# Fitting a minibinder to a bacterial translation initiation inhibitor, two substitutions at a time

The target is a translation initiation inhibitor from Actinomycetes.

Target sequence: MFLARVGIMSSDHPYSPAKRAGNHIYVSGALSVDHDYQPVSGRKEAVDAALERMRERLATEGGELRDVVKLTYFVTDITLREECNEQFREHFMDNRPARSFVEASALPYGASVEIDAIAVVE

Starting binder, a 75-residue minibinder: NQNFEAAFDSAEGLIDFVRAFAEAVGEAPPAPLRIIVDLTVDPGTPPSLRRELRRAIRELRRQAKRKGHDLAVLV

Predicted complex (target, then binder):
């Protein structure tokens, strides 16, 4: 099966979604939203959406999940740690990044999860 | 916002699409667009065609960067 799906939308952020400095990539916090910035409901679904948004930003500078060395999770519900641990088992068993995990009172767009990242490539 | 989906009978068809898209990006005016390209590739695709696809993707990235786009390509 060979398929291409293409989404094109205006970017109006006053910051870089990702920034490369030498062999380091710094990824701006990615939110548990869809591509129209509507919050994704559900616990695992939100955790997965935030990671996918982060993966997309990372890819704009040529990074992959295996290049990630540090993650920071901001959640509006600290008990989401369980779903985030499941996510780590799904995606990071080969090369586990360092992680910070904190609760915030609110996130933009009504999101429940935000993930930033640092990656090292080459 | 623009969204579209296309299916191809072959890896060559997909590669041709990526090349054509890179050319279209290169001919368009600069703009701060966010572009997400999600490719599904048959796991049985020969290595030579996978290399060809990677080259096409590299060219798309080059054109997108030159035009000020944020391009993510997922395979």

Every structure and every binding outcome below is computed; none has been measured in a laboratory.

## P32E and R34A

The P32E and R34A form of the binder is predicted to grip the target just as tightly as the starting design, which remains the incumbent. Binder position 32 sits in a loop, where its backbone pairs with the target's S11, and E32 keeps that link. R34, on the second strand, forms a salt bridge with the target's E56 but also sits near the like-charged R57. A34 loses both and still packs against M9. Perhaps the lost attraction and the relieved repulsion roughly cancel.

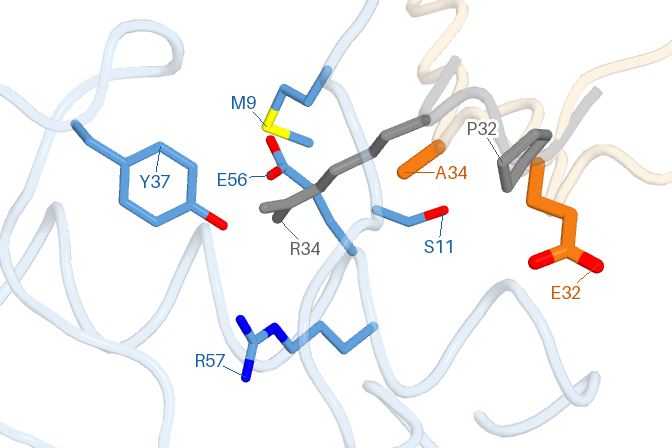
P32E and R34A near the target's M9, S11, Y37, E56 and R57, with the old side chains gray, the new ones orange and the target's residues blue. Dashes in these pictures mark polar contacts in a single prediction; the text follows the consensus of the predictions, so the two can differ.

## I35L and L71F

Relative to the incumbent, I35L with L71F is predicted to weaken the association with the target, so neither is kept. I35, on the second strand, packs against the target's I8, while L71, on the third strand, sits lightly against A59 and T60. The model can't place the new version reliably, so its contacts can't be read. All of these side chains are greasy, so a change of shape or bulk may be what disturbs the fit.

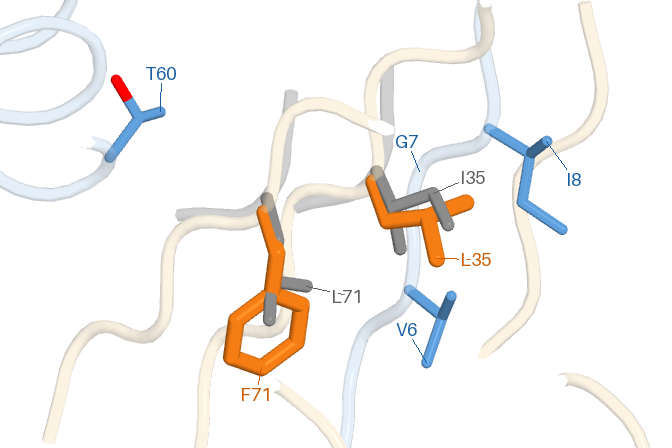
I35L and L71F near the target's V6, G7, I8 and T60.

## R61I and D70M

Give the binder R61I and D70M, and its complex with the target is predicted to be as stable as before. The incumbent stays. R61, on the second helix, only brushes the target's A59, and I61 has no lasting contact. D70, on the third strand, packs against P17; M70 lies lightly against T60 instead. The pairing between P32 and the target's S11 also disappears. These contacts are probably peripheral, since their loss costs so little.

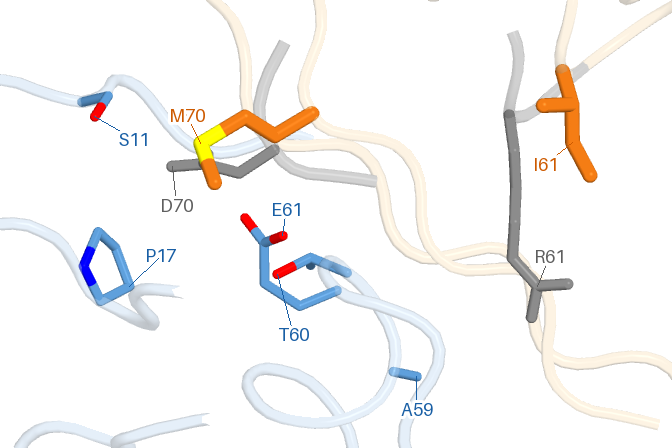
R61I and D70M near the target's S11, P17, A59, T60 and E61.

## F17M and F21R

The F17M and F21R form of the binder is predicted to grip the target less tightly, and the incumbent stays. Both phenylalanines lie on the first helix: F17 packs against the target's A4 and V6, F21 against V6 and I8. The new version has no dependable pose. A likely problem is the charge that R21 brings to a greasy patch, though M17 arrives with it and the two effects can't be separated.

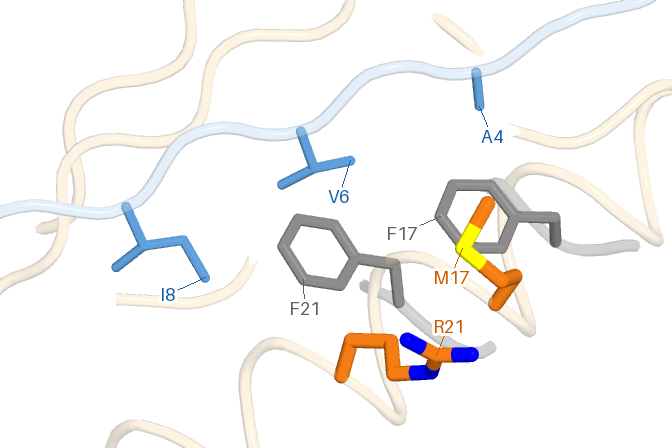
F17M and F21R near the target's A4, V6 and I8, with the variant laid onto the earlier design's pose.

## P32Y and L71T

Relative to the incumbent, P32Y with L71T is predicted to leave the association with the target unaltered, so the design carries on unchanged. Y32 loses the backbone pairing with the target's S11 and rests lightly near S10 and S11. T71 touches A59 and T60 much as L71 did. Elsewhere, the binder's I35 no longer packs against I8. The loop's pairing is probably not decisive in this setting.

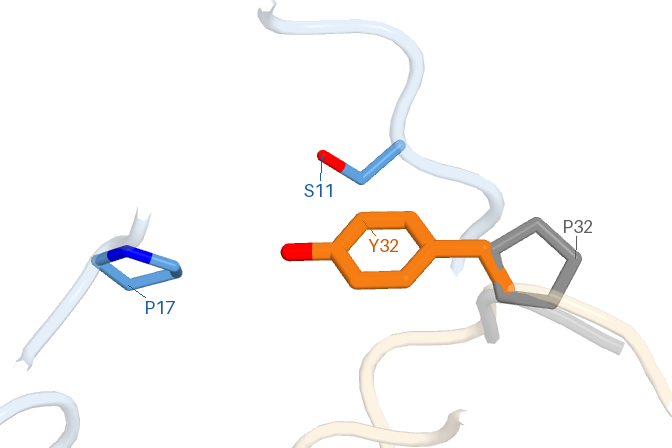
P32Y near the target's S11 and P17.

## F8L and V41R

Give the binder F8L and V41R, and its complex with the target is predicted to be less stable. Neither is carried forward. F8, on the first strand, pairs with the backbone of the target's F2 and packs against its ring; V41, in a loop, packs against the same F2. The model finds no trustworthy arrangement for the new pair. Swapping an aromatic ring and a greasy side chain for leucine and a charge probably suits F2 poorly, but the blame can't be divided.

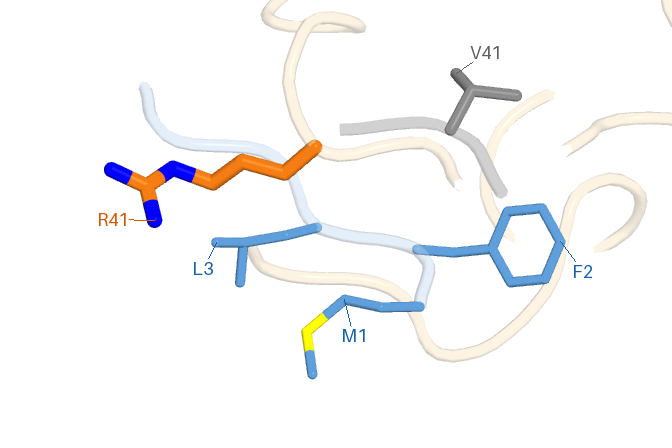
V41R near the target's M1, F2 and L3, with the variant laid onto the earlier design's pose.

## S10Y and L14R

The S10Y and L14R form of the binder is predicted to grip the target far less tightly, and the incumbent stays. S10, in a loop, lies close to the target's F2, and L14, on the first helix, packs against it. With both replaced, the predicted pose is too uncertain to interpret. An arginine where leucine met phenylalanine is a plausible cause, since charge is costly in greasy surroundings, but the bulkier Y10 may share it.

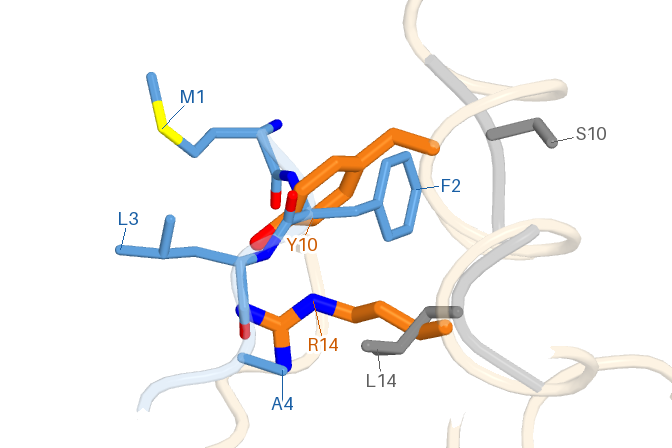
S10Y and L14R near the target's M1, F2, L3 and A4, with the variant laid onto the earlier design's pose.

## A6F and R34Y

Relative to the incumbent, A6F with R34Y is predicted to strengthen the association with the target greatly. Both are carried forward. F6, on the first strand, keeps A6's backbone pairing with the target's A4. Y34 keeps the pairing with M9, gives up the salt bridge with E56 and the proximity to R57, and packs against T60 as well as M9. L74 gains packing on E56, while F4 and F21 lose theirs on V6. Tyrosine's broad ring may suit this surface, though F6's share is unknown.

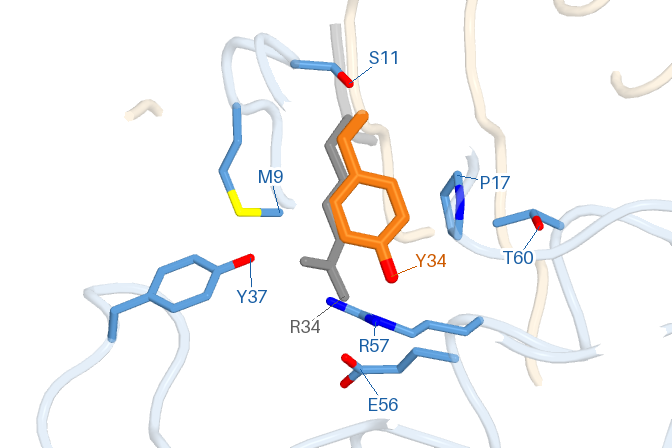
R34Y near the target's M9, S11, P17, Y37, E56, R57 and T60.

## T40K and L71M

Give the binder T40K and L71M, and its complex with the target is predicted to be more stable. This pair joins the incumbent. K40, on the second strand, keeps T40's pairing and packing with the target's L3, yet sits near the like-charged R5. M71 touches A59 and T60 as lightly as L71 did. The gains lie elsewhere: F21 packs on V6, Y34 reaches P17, and K65 forms a salt bridge with E61. The substituted residues' own contacts don't explain the improvement.

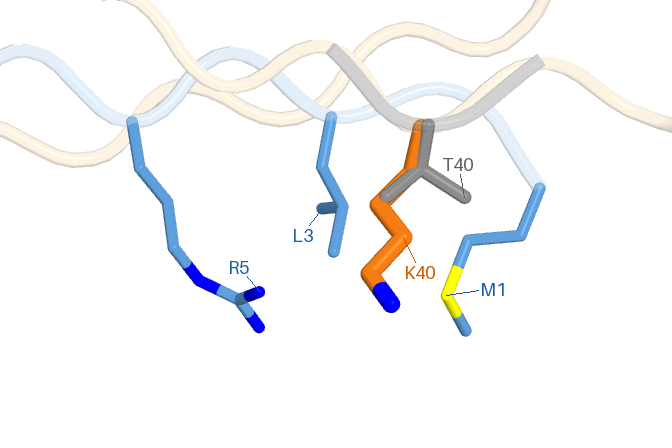
T40K near the target's M1, L3 and R5.

## D38S and V75I

The D38S and V75I form of the binder is predicted to grip the target just as tightly, so the incumbent is unchanged. D38, on the second strand, pairs with the backbone of the target's R5 while sitting near the like-charged E52. S38 keeps the pairing without the repulsion. At the chain's end, I75 lightly touches R55, where V75 had no steady contact, and V37 gains packing on V6. The repulsion at D38 was probably mild.

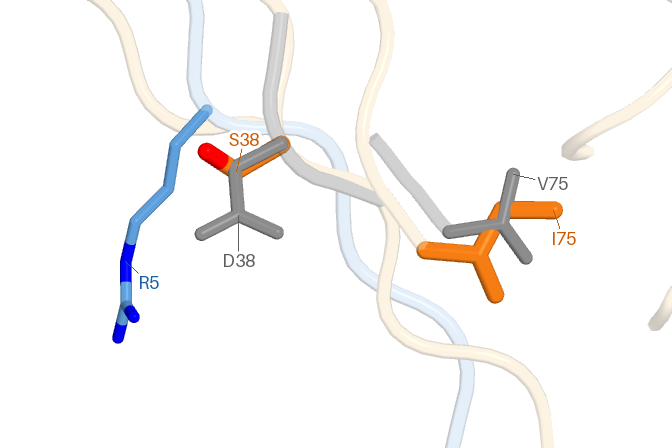
D38S and V75I near the target's R5.

## F6L and T45M

Relative to the incumbent, F6L with T45M is predicted to leave the association with the target unaltered, and F6 stays. L6 preserves the backbone pairing with the target's A4, and M45, in a loop, brushes F2 just as T45 did. F4 regains packing on V6, and P32 regains its pairing with S11. Since both versions of position 6 are greasy and pair alike, the ring itself may matter little here.

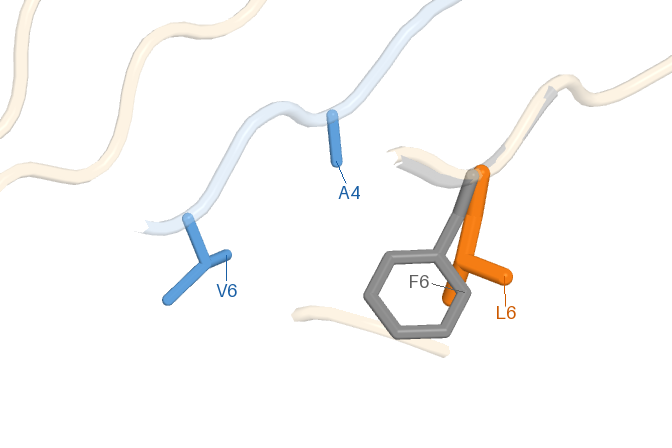
F6L near the target's A4 and V6.

## Y34E and D38E

Give the binder Y34E and D38E, and its complex with the target is predicted to be far less stable. Both are dropped. E34 still pairs with and packs on the target's M9 but loses P17 and T60. E38 keeps its pairing with R5 and sits near two like charges, E52 and E56. Trading an aromatic ring for an acid probably hurts, but E38 may add to the damage.

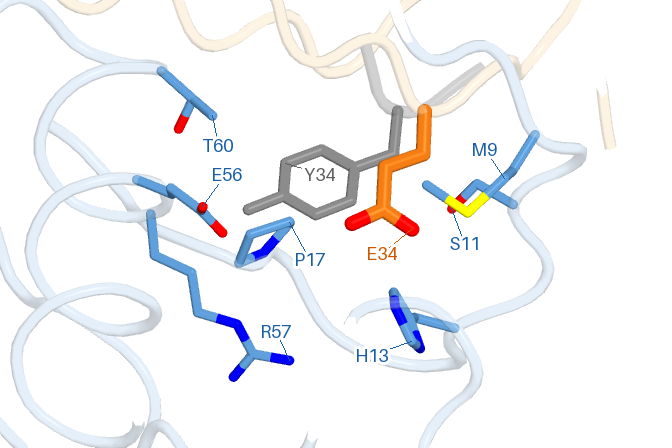
Y34E near the target's M9, S11, H13, P17, E56, R57 and T60.

## Y34R and K40E

The Y34R and K40E form of the binder is predicted to grip the target far less tightly, leaving the incumbent in place. R34 gains a salt bridge with the target's E56 and a hydrogen bond to Y37, but sits near R57 and loses the packing on P17 and T60. E40 trades a like charge near R5 for a salt bridge with it. D70 also loses T60. The new polar contacts probably don't repay the lost aromatic packing.

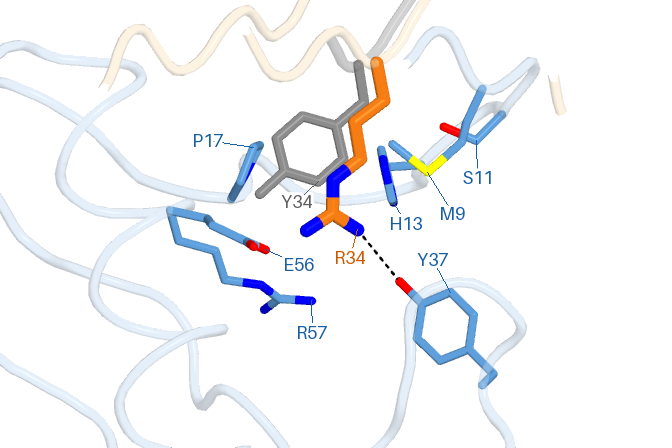
Y34R near the target's M9, S11, H13, P17, Y37, E56 and R57.

## P32R and M71A

Relative to the incumbent, P32R with M71A is predicted to strengthen the association with the target, and both are carried forward. R32 pairs with the backbone of the target's S11, and its side chain hydrogen-bonds to the backbone of H13. A71 still touches A59 and T60 lightly. R61 now packs on G62 and V75's backbone bonds to R55, while Y34 loses T60 and I35 loses I8. The long, polar arginine may help by reaching H13, though A71 could contribute.

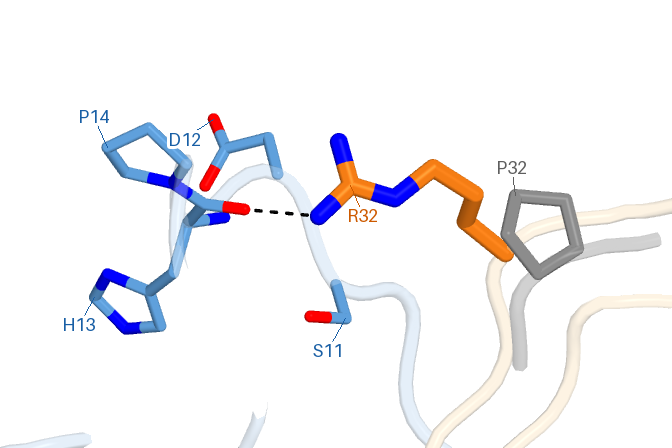
P32R near the target's S11, D12, H13 and P14.

## E5Q and L74Q

Give the binder E5Q and L74Q, and its complex with the target is predicted to be far less stable. The incumbent stays. E5, on the first strand, forms a salt bridge with the target's R5, and L74, on the third, packs against R55 and E56. No reliable pose emerges for the new pair. Glutamine is uncharged, so Q5 can't restore the salt bridge, but the loss of greasy L74 may matter as much.

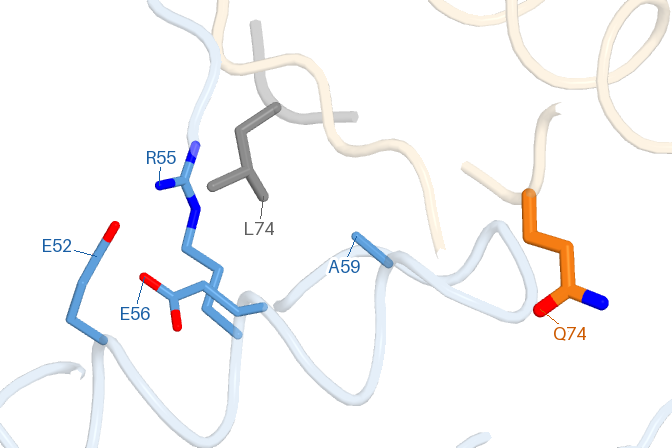
L74Q near the target's E52, R55, E56 and A59, with the variant laid onto the earlier design's pose.

## A7K and L74H

The A7K and L74H form of the binder is predicted to grip the target far less tightly, and neither is kept. H74 packs on and hydrogen-bonds to the target's R55 but loses E56. K7, on the first strand, packs on L3. Y34 gains T60 and a hydrogen bond to the backbone of R57, while V75 loses its bond to R55. The contacts don't account for so large a drop; a polar ring may simply replace leucine poorly.

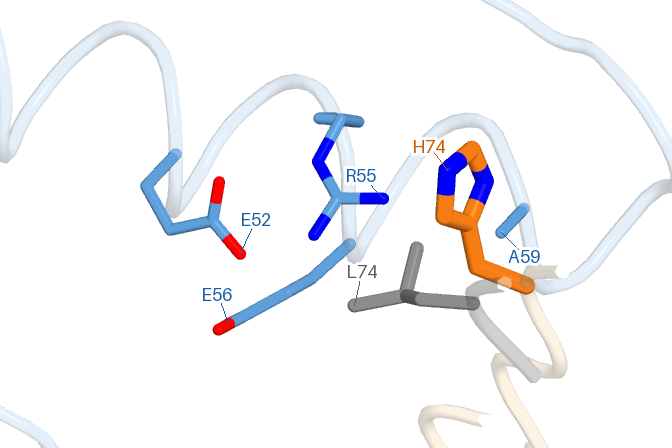
L74H near the target's E52, R55, E56 and A59.

## Q2L and F6L

Relative to the incumbent, Q2L with F6L is predicted to leave the association with the target unaltered, so Q2 and F6 remain. L2, on the first strand, keeps the backbone pairing with the target's I8 and adds packing on it. L6 still pairs with A4. F4 and I35 gain packing on V6 and I8, while I36 loses E56. The extra greasy contact probably adds little at this already paired strand.

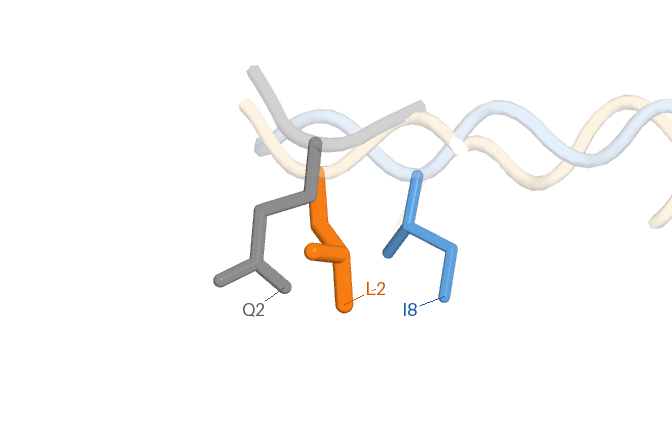
Q2L near the target's I8.

## N3D and I36K

Give the binder N3D and I36K, and its complex with the target is predicted to be far less stable. Neither is kept. D3 stays near the target's V6 and G7, as N3 was. I36, on the second strand, pairs with G7 and packs on M9, H35 and E56; K36 loses all of that and only skims R5 and E52. R32 also loses H13, and D42 its pairing with M1. Replacing a greasy side chain with a charge is the likelier cause, though D3 isn't ruled out.

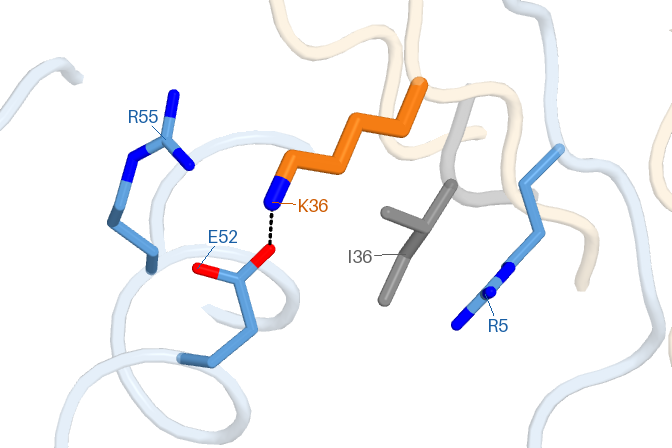
I36K near the target's R5, E52 and R55, with the old binder laid onto the new pose.

## The best design

The overall best is the version that gained P32R and M71A. It differs from the start by A6F, P32R, R34Y, T40K and L71A, and is predicted to bind far more tightly.

Final binder: NQNFEFAFDSAEGLIDFVRAFAEAVGEAPPARLYIIVDLKVDPGTPPSLRRELRRAIRELRRQAKRKGHDAAVLV

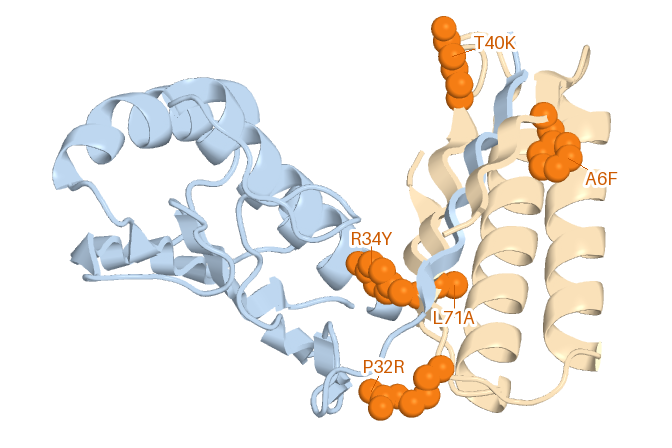
The whole final complex, with the target pale blue, the binder pale orange and the side chains that differ from the start shown as orange spheres.

## What this target wants from a binder

The modelled interface centers on the target's strand from F2 to S10, which runs between the binder's first and second strands and pairs with both. The predictions favor keeping that pairing and covering the strand with greasy side chains. F8, L14, F17, F21, I36 and V41 do this work, and every step that put a charge among them is predicted to weaken binding, though always alongside another change.

Position 34 favors tyrosine, which packs on M9 and P17; both charged replacements come with large predicted losses, even when arginine regains its salt bridge with E56. Position 74 favors leucine over the polar side chains tried, and E5 looks worth keeping opposite the target's R5, both with the doubt that paired substitutions leave. Position 40 does better with lysine than its contacts explain, and glutamate's salt bridge there doesn't rescue its step.

Elsewhere there is more freedom. Position 6 accepts phenylalanine or leucine, position 2 glutamine or leucine, and position 38 serine as well as aspartate. Position 32 tolerates several side chains, with arginine the most promising. Position 71 accepts small or slender ones, while phenylalanine appears only in a weaker pair. Above all, the predictions warn against buying a new polar contact with greasy or aromatic packing.